Designing a minibinder against FliW

The target is the flagellar assembly factor FliW from Thalassospira.

Target sequence: MILETNIMAESQPLDEQANSVELNTRFGQLTLDRSKAISMNAKMLGFSDSSHFGLIDIPGNAKLPYKLWQSYDNENVSFIVYPYMTGNEIVDFQEIQDAATHHGVAPEDVAAVFVVKIDKHEDGKLSLSVNLQAPIIIDTAKQTAWQHIFPHNKYPVDFAL

Starting binder sequence: MSLSLAQLILVFKSQIEFFSGSAVRKLRRVQRRYEAGELTEEEAAEEFEDILRKALEELEKREREARRRERGGRRRRRRRRR

Predicted starting complex, target first:
């Protein structure tokens, strides 16, 4: 199947005047750069109609270690994510690299983020956890991503930060 | 480990569309008092978490009631399935 139809079928002018997307998200108003969009089929996240995402700073406070995984296609589709950082031992880095290598991602182009969840405990306290079992792995050079599932039972879906 | 005020605000924003108008107003008032210097960060976090917890409990109660009604409908639909 080679019908990458957009490039061949469309006599569109280059969309230089529409190089940004304005979104009104529940986290604030965002202006996203179309040239930085990352292609990802979000079916495993439950949003098969969203195919372009950005890794965006959360408005109002850059002190948190979290970012947004924000759909370009739907302003209401936003995930709080925790970026993998070198020297962080919450996941064996080699397993992220191995998964990325199987996807044809060069080692220097690999990034990964984990979806953050809100936990409510029996004492009424709140905490945040990350899904280590299903990282979103990003090819930063090709600007593509997928949600990778480690073999079941390897990592928790609710790792406490 | 208690969440910081910044983390609690993030939780609030992530769930804001599901909260009652009363809960949203209370949470925003805590933010305003903090920004005005009326509360320390720790005081604001404690107040924010208490209100947020109650809002999440309210949401859970609504979800339980919705499941009870859906369970009745699911029994009828299951009996009709092929």
């Amino acid at each position: 199947m080679i019908l990458e139809t957009n490039i061949m079928a469309e006599s569109q002018p280059l969309d230089e005047q529409a190089n940004s997307v304005e979104l009104n998200t529940r986290f604030g108003q965002l202006t996203l750069d179309r040239s930085k969009a990352i292609s990802m089929n979000a079916k495993m996240l439950g949003f098969s109609d969203s195919s372009h995402f950005g890794l965006i700073d959360i408005p109002g406070n850059a002190k948190l270690p979290y970012k947004l995984w924000q759909s370009y296609d739907n302003e209401n589709v936003s995930f709080i994510v925790y970026p993998y950082m070198t020297g962080n031992e919450i996941v064996d880095f080699q397993e992220i690299q191995d998964a990325a290598t199987h996807h044809g991602v060069a080692p220097e182009d690999v990034a990964a983020v984990f979806v953050v969840k809100i936990d409510k405990h029996e004492d009424g306290k709140l905490s945040l956890s990350v899904n280590l079992q299903a990282p979103i792995i990003i090819d930063t050079a090709k600007q593509t991503a997928w949600q990778h599932i480690f073999p079941h039972n390897k990592y928790p879906v609710d790792f406490a930060l | 480990m208690s969440l910081s005020l910044a983390q609690l605000i993030l939780v609030f924003k992530s769930q804001i569309e599901f909260f009652s108008g009363s809960a949203v107003r209370k949470l925003r008032r805590v933010q305003r008092r903090y920004e005005a210097g009326e509360l320390t960060e720790e005081e604001a976090a404690e107040e924010f978490e208490d209100i947020l917890r109650k809002a999440l409990e309210e949401l859970e109660k609504r979800e339980r009631e919705a499941r009870r009604r859906e369970r009745g409908g699911r029994r009828r639909r299951r009996r009709r399935r092929r």

All structures and effects described here are computed predictions, and none has been checked in the laboratory.

Step 1. What happens when the starting binder's glutamine 7 changes to glutamate, glutamate 49 to leucine and arginine 81 to leucine?

Result: The predicted effect is positive. Glu7, in the first helix, keeps the hydrogen bond to target Tyr66 and now rests against that residue instead of Leu128. Leu49, in the third helix, still touches target Leu126 but cannot hydrogen-bond to its backbone. Position 81 stays off the interface. These contacts do not clearly explain the gain. All three replacements carry forward into the parent, the best design so far.

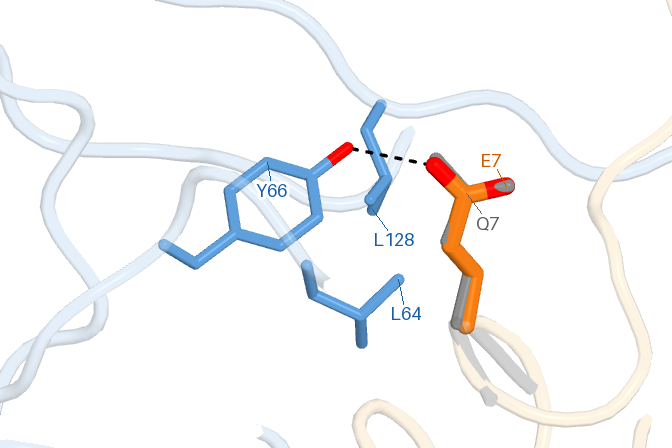
Glutamine 7 to glutamate beside target Leu64, Tyr66 and Leu128, with the old side chain gray, the new one orange and target residues blue. The close-ups each come from a single predicted structure, whose polar contacts are dashed; only those that persist from model to model count as bonds in the text.

Step 2. How does the parent respond to changing alanine 6 to asparagine, lysine 13 to isoleucine and serine 22 to lysine?

Result: The predicted effect is strongly negative, with no reliable placement of the binder. In the parent, Ala6 meets target Leu64, Lys13 lies against target Phe27, and Ser22 has no lasting contact. Polar asparagine may suit the leucine poorly, and isoleucine may lack lysine's reach.

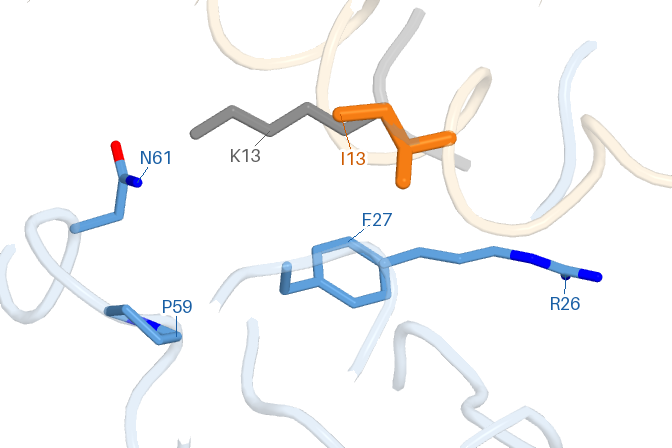
Lysine 13 to isoleucine near target Arg26, Phe27, Pro59 and Asn61.

Step 3. What about leucine 3 to tyrosine, glutamate 7 to aspartate and valine 11 to isoleucine?

Result: This has a large negative predicted effect and leaves the binding geometry uncertain. The parent's Leu3 lies along target strand residues Leu126, Ser127 and Leu128, and Val11 touches target Ile118. Larger side chains could crowd these sites, while the shorter aspartate may not reach target Tyr66.

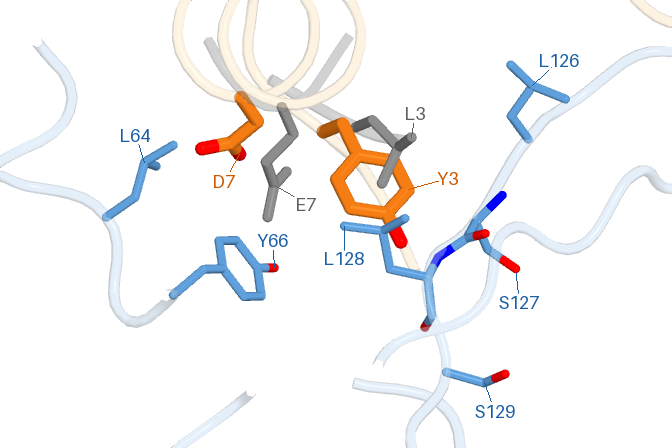
Leucine 3 to tyrosine and glutamate 7 to aspartate, overlaid on the parent's pose near target Leu64, Tyr66 and Leu126 to Ser129.

Step 4. Suppose glutamate 7 changes to lysine, lysine 13 to glutamine and serine 14 to proline?

Result: The predicted effect is sharply negative, and no dependable complex emerges. The parent's Ser14 touches target Phe27 and shares a backbone hydrogen bond with target Arg26. Proline could distort the helix there, and lysine cannot accept a hydrogen bond from target Tyr66 as glutamate can.

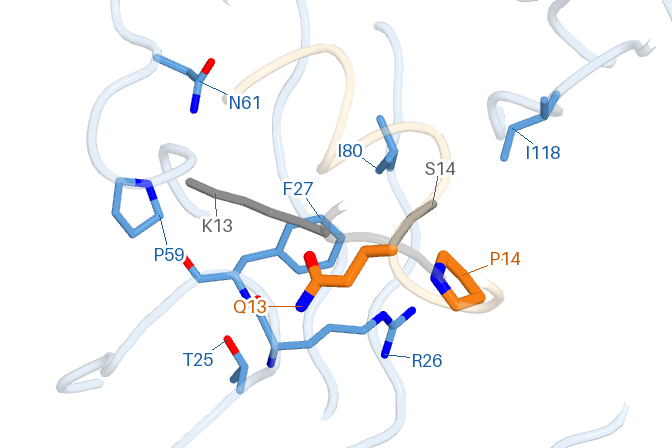
Serine 14 to proline and lysine 13 to glutamine, overlaid on the parent's pose near target Arg26, Phe27 and Pro59.

Step 5. What follows from alanine 6 to lysine, valine 11 to isoleucine and glutamate 17 to leucine?

Result: Together they have a strongly negative predicted effect, with the pose unresolved. The parent's Glu17 only grazes target Asn76, so crowding near target Leu64 or Ile118 seems a likelier cause.

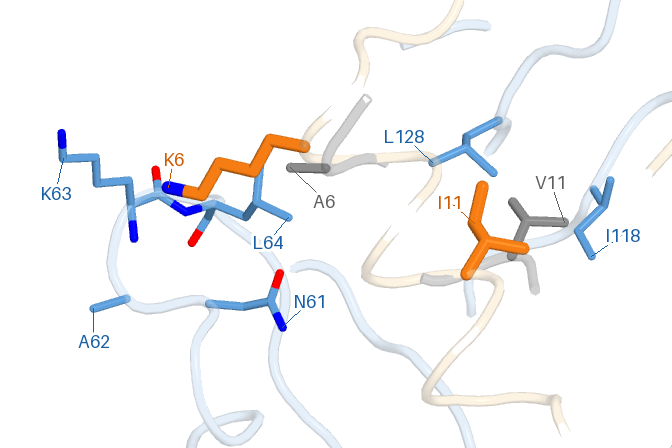
Valine 11 to isoleucine and alanine 6 to lysine, overlaid on the parent's pose near target Lys63, Leu64 and Ile118.

Step 6. How do lysine 13 to asparagine, serine 14 to asparagine and glutamate 57 to methionine fare?

Result: The predicted effect is heavily negative, and the binder finds no convincing position. Both asparagines replace residues that touch target Phe27, whose ring may be a poor partner for short polar amides. Methionine removes a negative charge that sits loosely beside target Lys120.

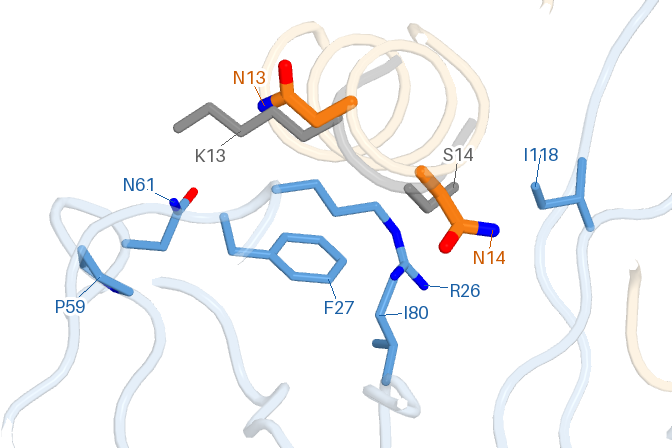
Serine 14 and lysine 13 to asparagine, overlaid on the parent's pose near target Arg26, Phe27 and Pro59.

Step 7. What comes of leucine 3 to valine, lysine 13 to arginine and leucine 49 to methionine?

Result: The predicted effect is negative, despite new contacts. Arg13 stays against target Phe27 and hydrogen-bonds to the backbones of Phe27 and Pro59. Met49 adds target Lys125, and Glu7 reaches target Leu64. Val3, however, keeps Ser127 while losing Leu126 and Leu128, a hydrophobic loss that may outweigh the gains.

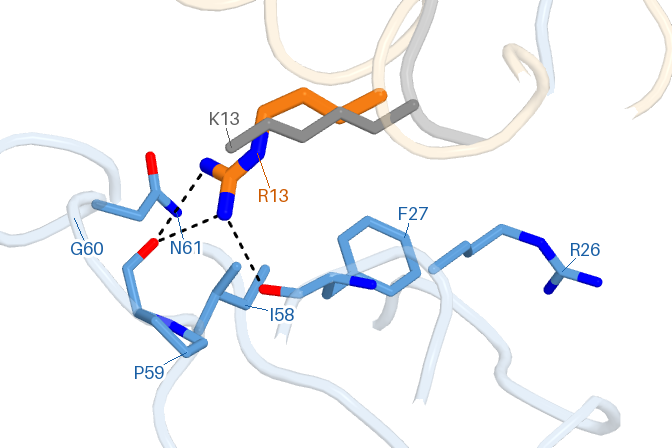
Lysine 13 to arginine near target Arg26, Phe27 and Ile58 to Asn61.

Step 8. What if alanine 6 changes to tyrosine, glutamine 15 to tryptophan and arginine 53 to lysine?

Result: A large negative effect is predicted. Tyr6 keeps target Leu64 and adds a hydrogen bond to target Lys63, Lys53 still meets target Gly124, and Glu60 gains contact with target Lys120. But Trp15 only brushes target Ile118, Leu10 loses target Ile80, and Ser14 loses Phe27. The bulky rings may unseat the first helix.

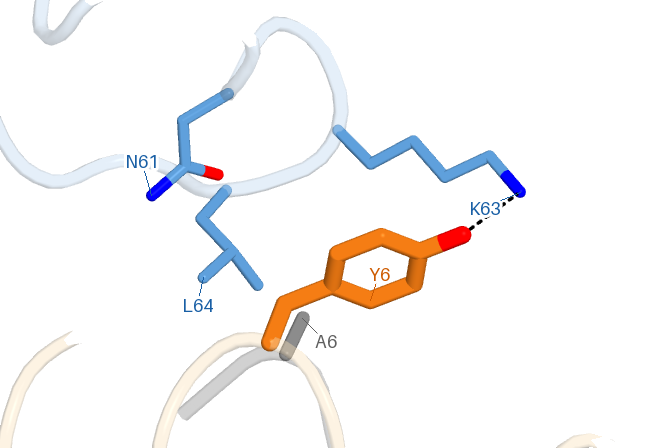
Alanine 6 to tyrosine beside target Asn61, Lys63 and Leu64.

Step 9. How does the design take leucine 3 to phenylalanine, leucine 10 to valine and glutamate 57 to glutamine?

Result: The predicted effect is strongly negative, with no trustworthy pose. The parent's Leu10 nestles among target Phe27, Ile58, Tyr66 and Ile80. Valine may underfill this hydrophobic pocket, though the ring at position 3 or the lost charge at 57 could contribute.

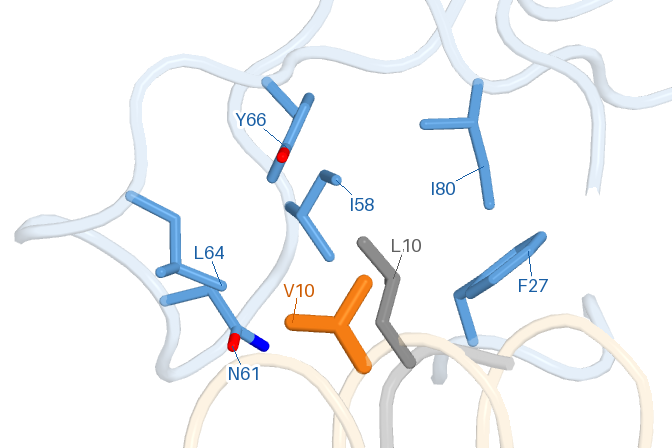
Leucine 10 to valine, overlaid on the parent's pose among target Phe27, Ile58, Tyr66 and Ile80.

Step 10. And leucine 10 to glutamine, leucine 49 to valine and leucine 56 to phenylalanine?

Result: These have a markedly negative predicted effect, leaving the binder's placement in doubt. Glutamine would put a polar group in the hydrophobic pocket. The other replacements reshape side chains that touch target Leu126, and both are less suited to a helix than leucine.

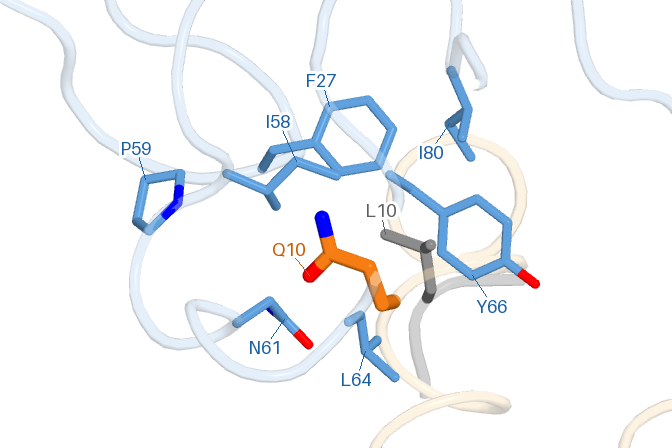
Leucine 10 to glutamine, overlaid on the parent's pose among target Phe27, Ile58, Tyr66 and Ile80.

Step 11. What happens with methionine 1 to arginine, leucine 49 to glutamate and glutamate 57 to aspartate?

Result: The predicted effect is strongly positive. Where Met1 skimmed target Leu126, Arg1 hydrogen-bonds to the backbone of target Leu161. Glu49, the starting residue, regains its hydrogen bond to the Leu126 backbone and forms a salt bridge with target Lys125. Asp57 turns a marginal contact with target Lys120 into a salt bridge. The unchanged Arg53 gains target Lys120, Leu126 and a hydrogen bond to the His121 backbone. Charge pairing plausibly helps, though no replacement can be credited alone. This design becomes the parent.

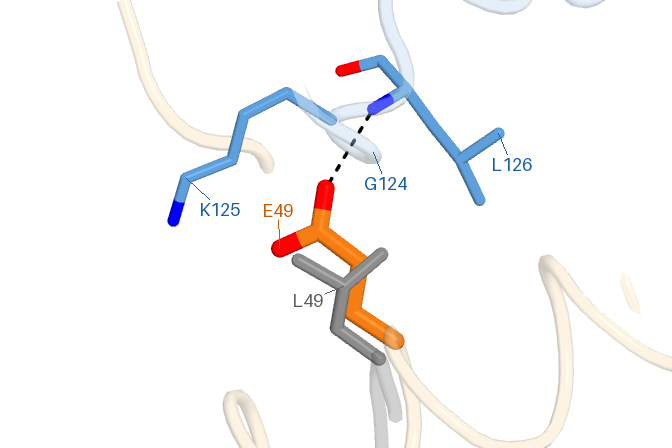
Leucine 49 to glutamate beside target Gly124, Lys125 and Leu126.

Step 12. How does this parent respond to arginine 1 to leucine, serine 14 to arginine and leucine 56 to histidine?

Result: The predicted effect is steeply negative, and the complex cannot be modelled reliably. Leucine lacks arginine's hydrogen-bonding side chain, Arg14 would bring bulk and like charge toward target Arg26, and histidine is a more polar neighbor for target Leu126.

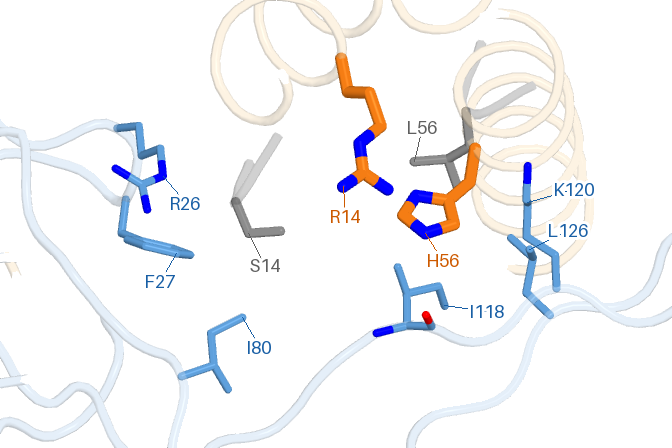
Serine 14 to arginine and leucine 56 to histidine, overlaid on the parent's pose near target Arg26, Phe27 and Leu126.

Step 13. What about glutamate 7 to histidine, valine 11 to alanine and glutamate 60 to lysine?

Result: A strongly negative effect is predicted, without a credible pose. The parent's Glu7 hydrogen-bonds to target Tyr66 and touches Leu64 and Leu128, a fit histidine may not reproduce. Alanine offers target Ile118 less surface, and Lys60 swaps a salt bridge with target Lys120 for likely repulsion.

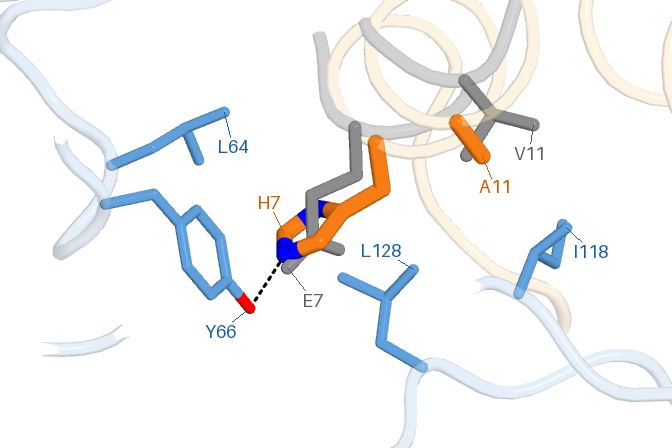
Glutamate 7 to histidine and valine 11 to alanine near target Leu64, Tyr66, Ile118 and Leu128.

Step 14. Suppose alanine 6 changes to isoleucine, leucine 56 to glutamine and aspartate 57 to glutamate?

Result: The predicted effect is large and negative. Ile6 still meets target Leu64, but Gln56 only skims target Ile118 and Leu126, Glu57 loses the salt bridge to target Lys120, and Arg53 also leaves that lysine. As in step 8, a larger residue 6 accompanies the loss of Leu10's contact with target Ile80 and Ser14's with Phe27, suggesting a shifted helix.

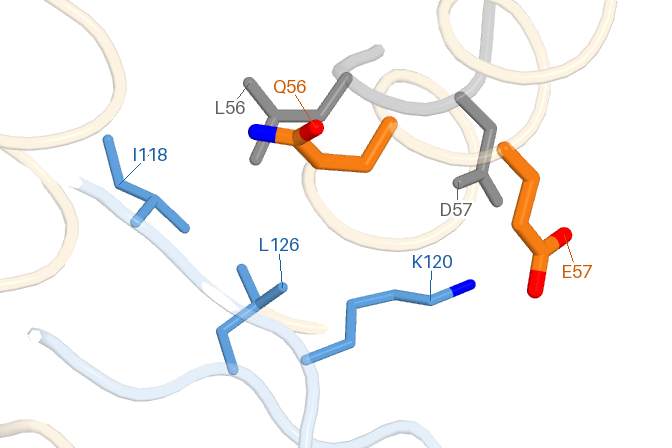
Leucine 56 to glutamine and aspartate 57 to glutamate near target Ile118, Lys120 and Leu126.

Step 15. What follows from arginine 1 to tyrosine, glutamate 49 to aspartate and glutamate 60 to lysine?

Result: The predicted effect is strongly negative. Tyr1 rests against target Ser127 without the hydrogen bond to Leu161. Asp49, perhaps too short, loses the salt bridge to target Lys125 and the hydrogen bond to Leu126. Lys60 no longer pairs with target Lys120, and Arg53 loses its bond to target His121.

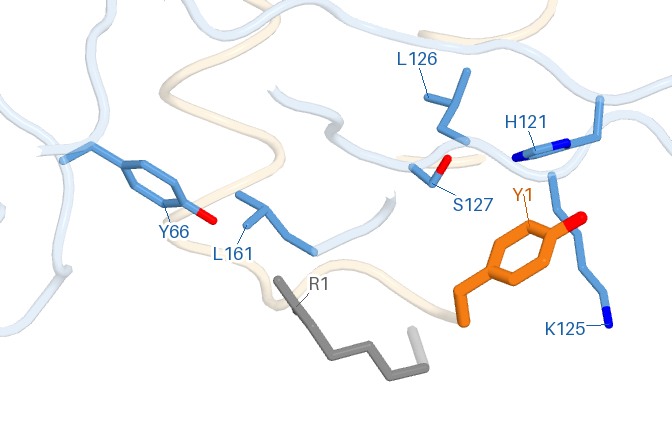
Arginine 1 to tyrosine near target Tyr66, His121, Lys125 to Ser127 and Leu161.

The best design is the one from step 11, predicted to be far better than the start and modelled with a confident interface. It differs from the start by Arg1, Glu7, Asp57 and Leu81.

Final binder sequence: RSLSLAELILVFKSQIEFFSGSAVRKLRRVQRRYEAGELTEEEAAEEFEDILRKALDELEKREREARRRERGGRRRRRRRLR

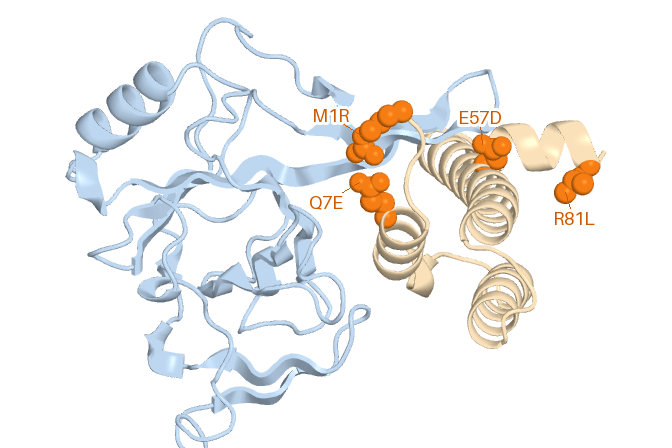
The final complex, with the target pale blue, the binder pale orange and side chains that differ from the start as orange spheres.

What does FliW want from a binder? Replacements always came in groups, so preferences at single positions are inferences. On the first helix, the predictions favor Leu10 in the pocket of target Phe27, Ile58, Tyr66 and Ile80, Glu7 hydrogen-bonded to Tyr66, and compact Ala6, Val11 and Ser14, with Lys13 against Phe27. Leucines at binder positions 3, 52 and 56 cover target Leu126.

Around these contacts, the predictions favor acids facing the target's lysines, Glu49 for Lys125 and Asp57 and Glu60 for Lys120, while Arg1 and Arg53 hydrogen-bond to the target backbone. They disfavor bulk at positions 6 and 14, smaller or polar residues at 10, polar residues at 56 and positive charge at 60.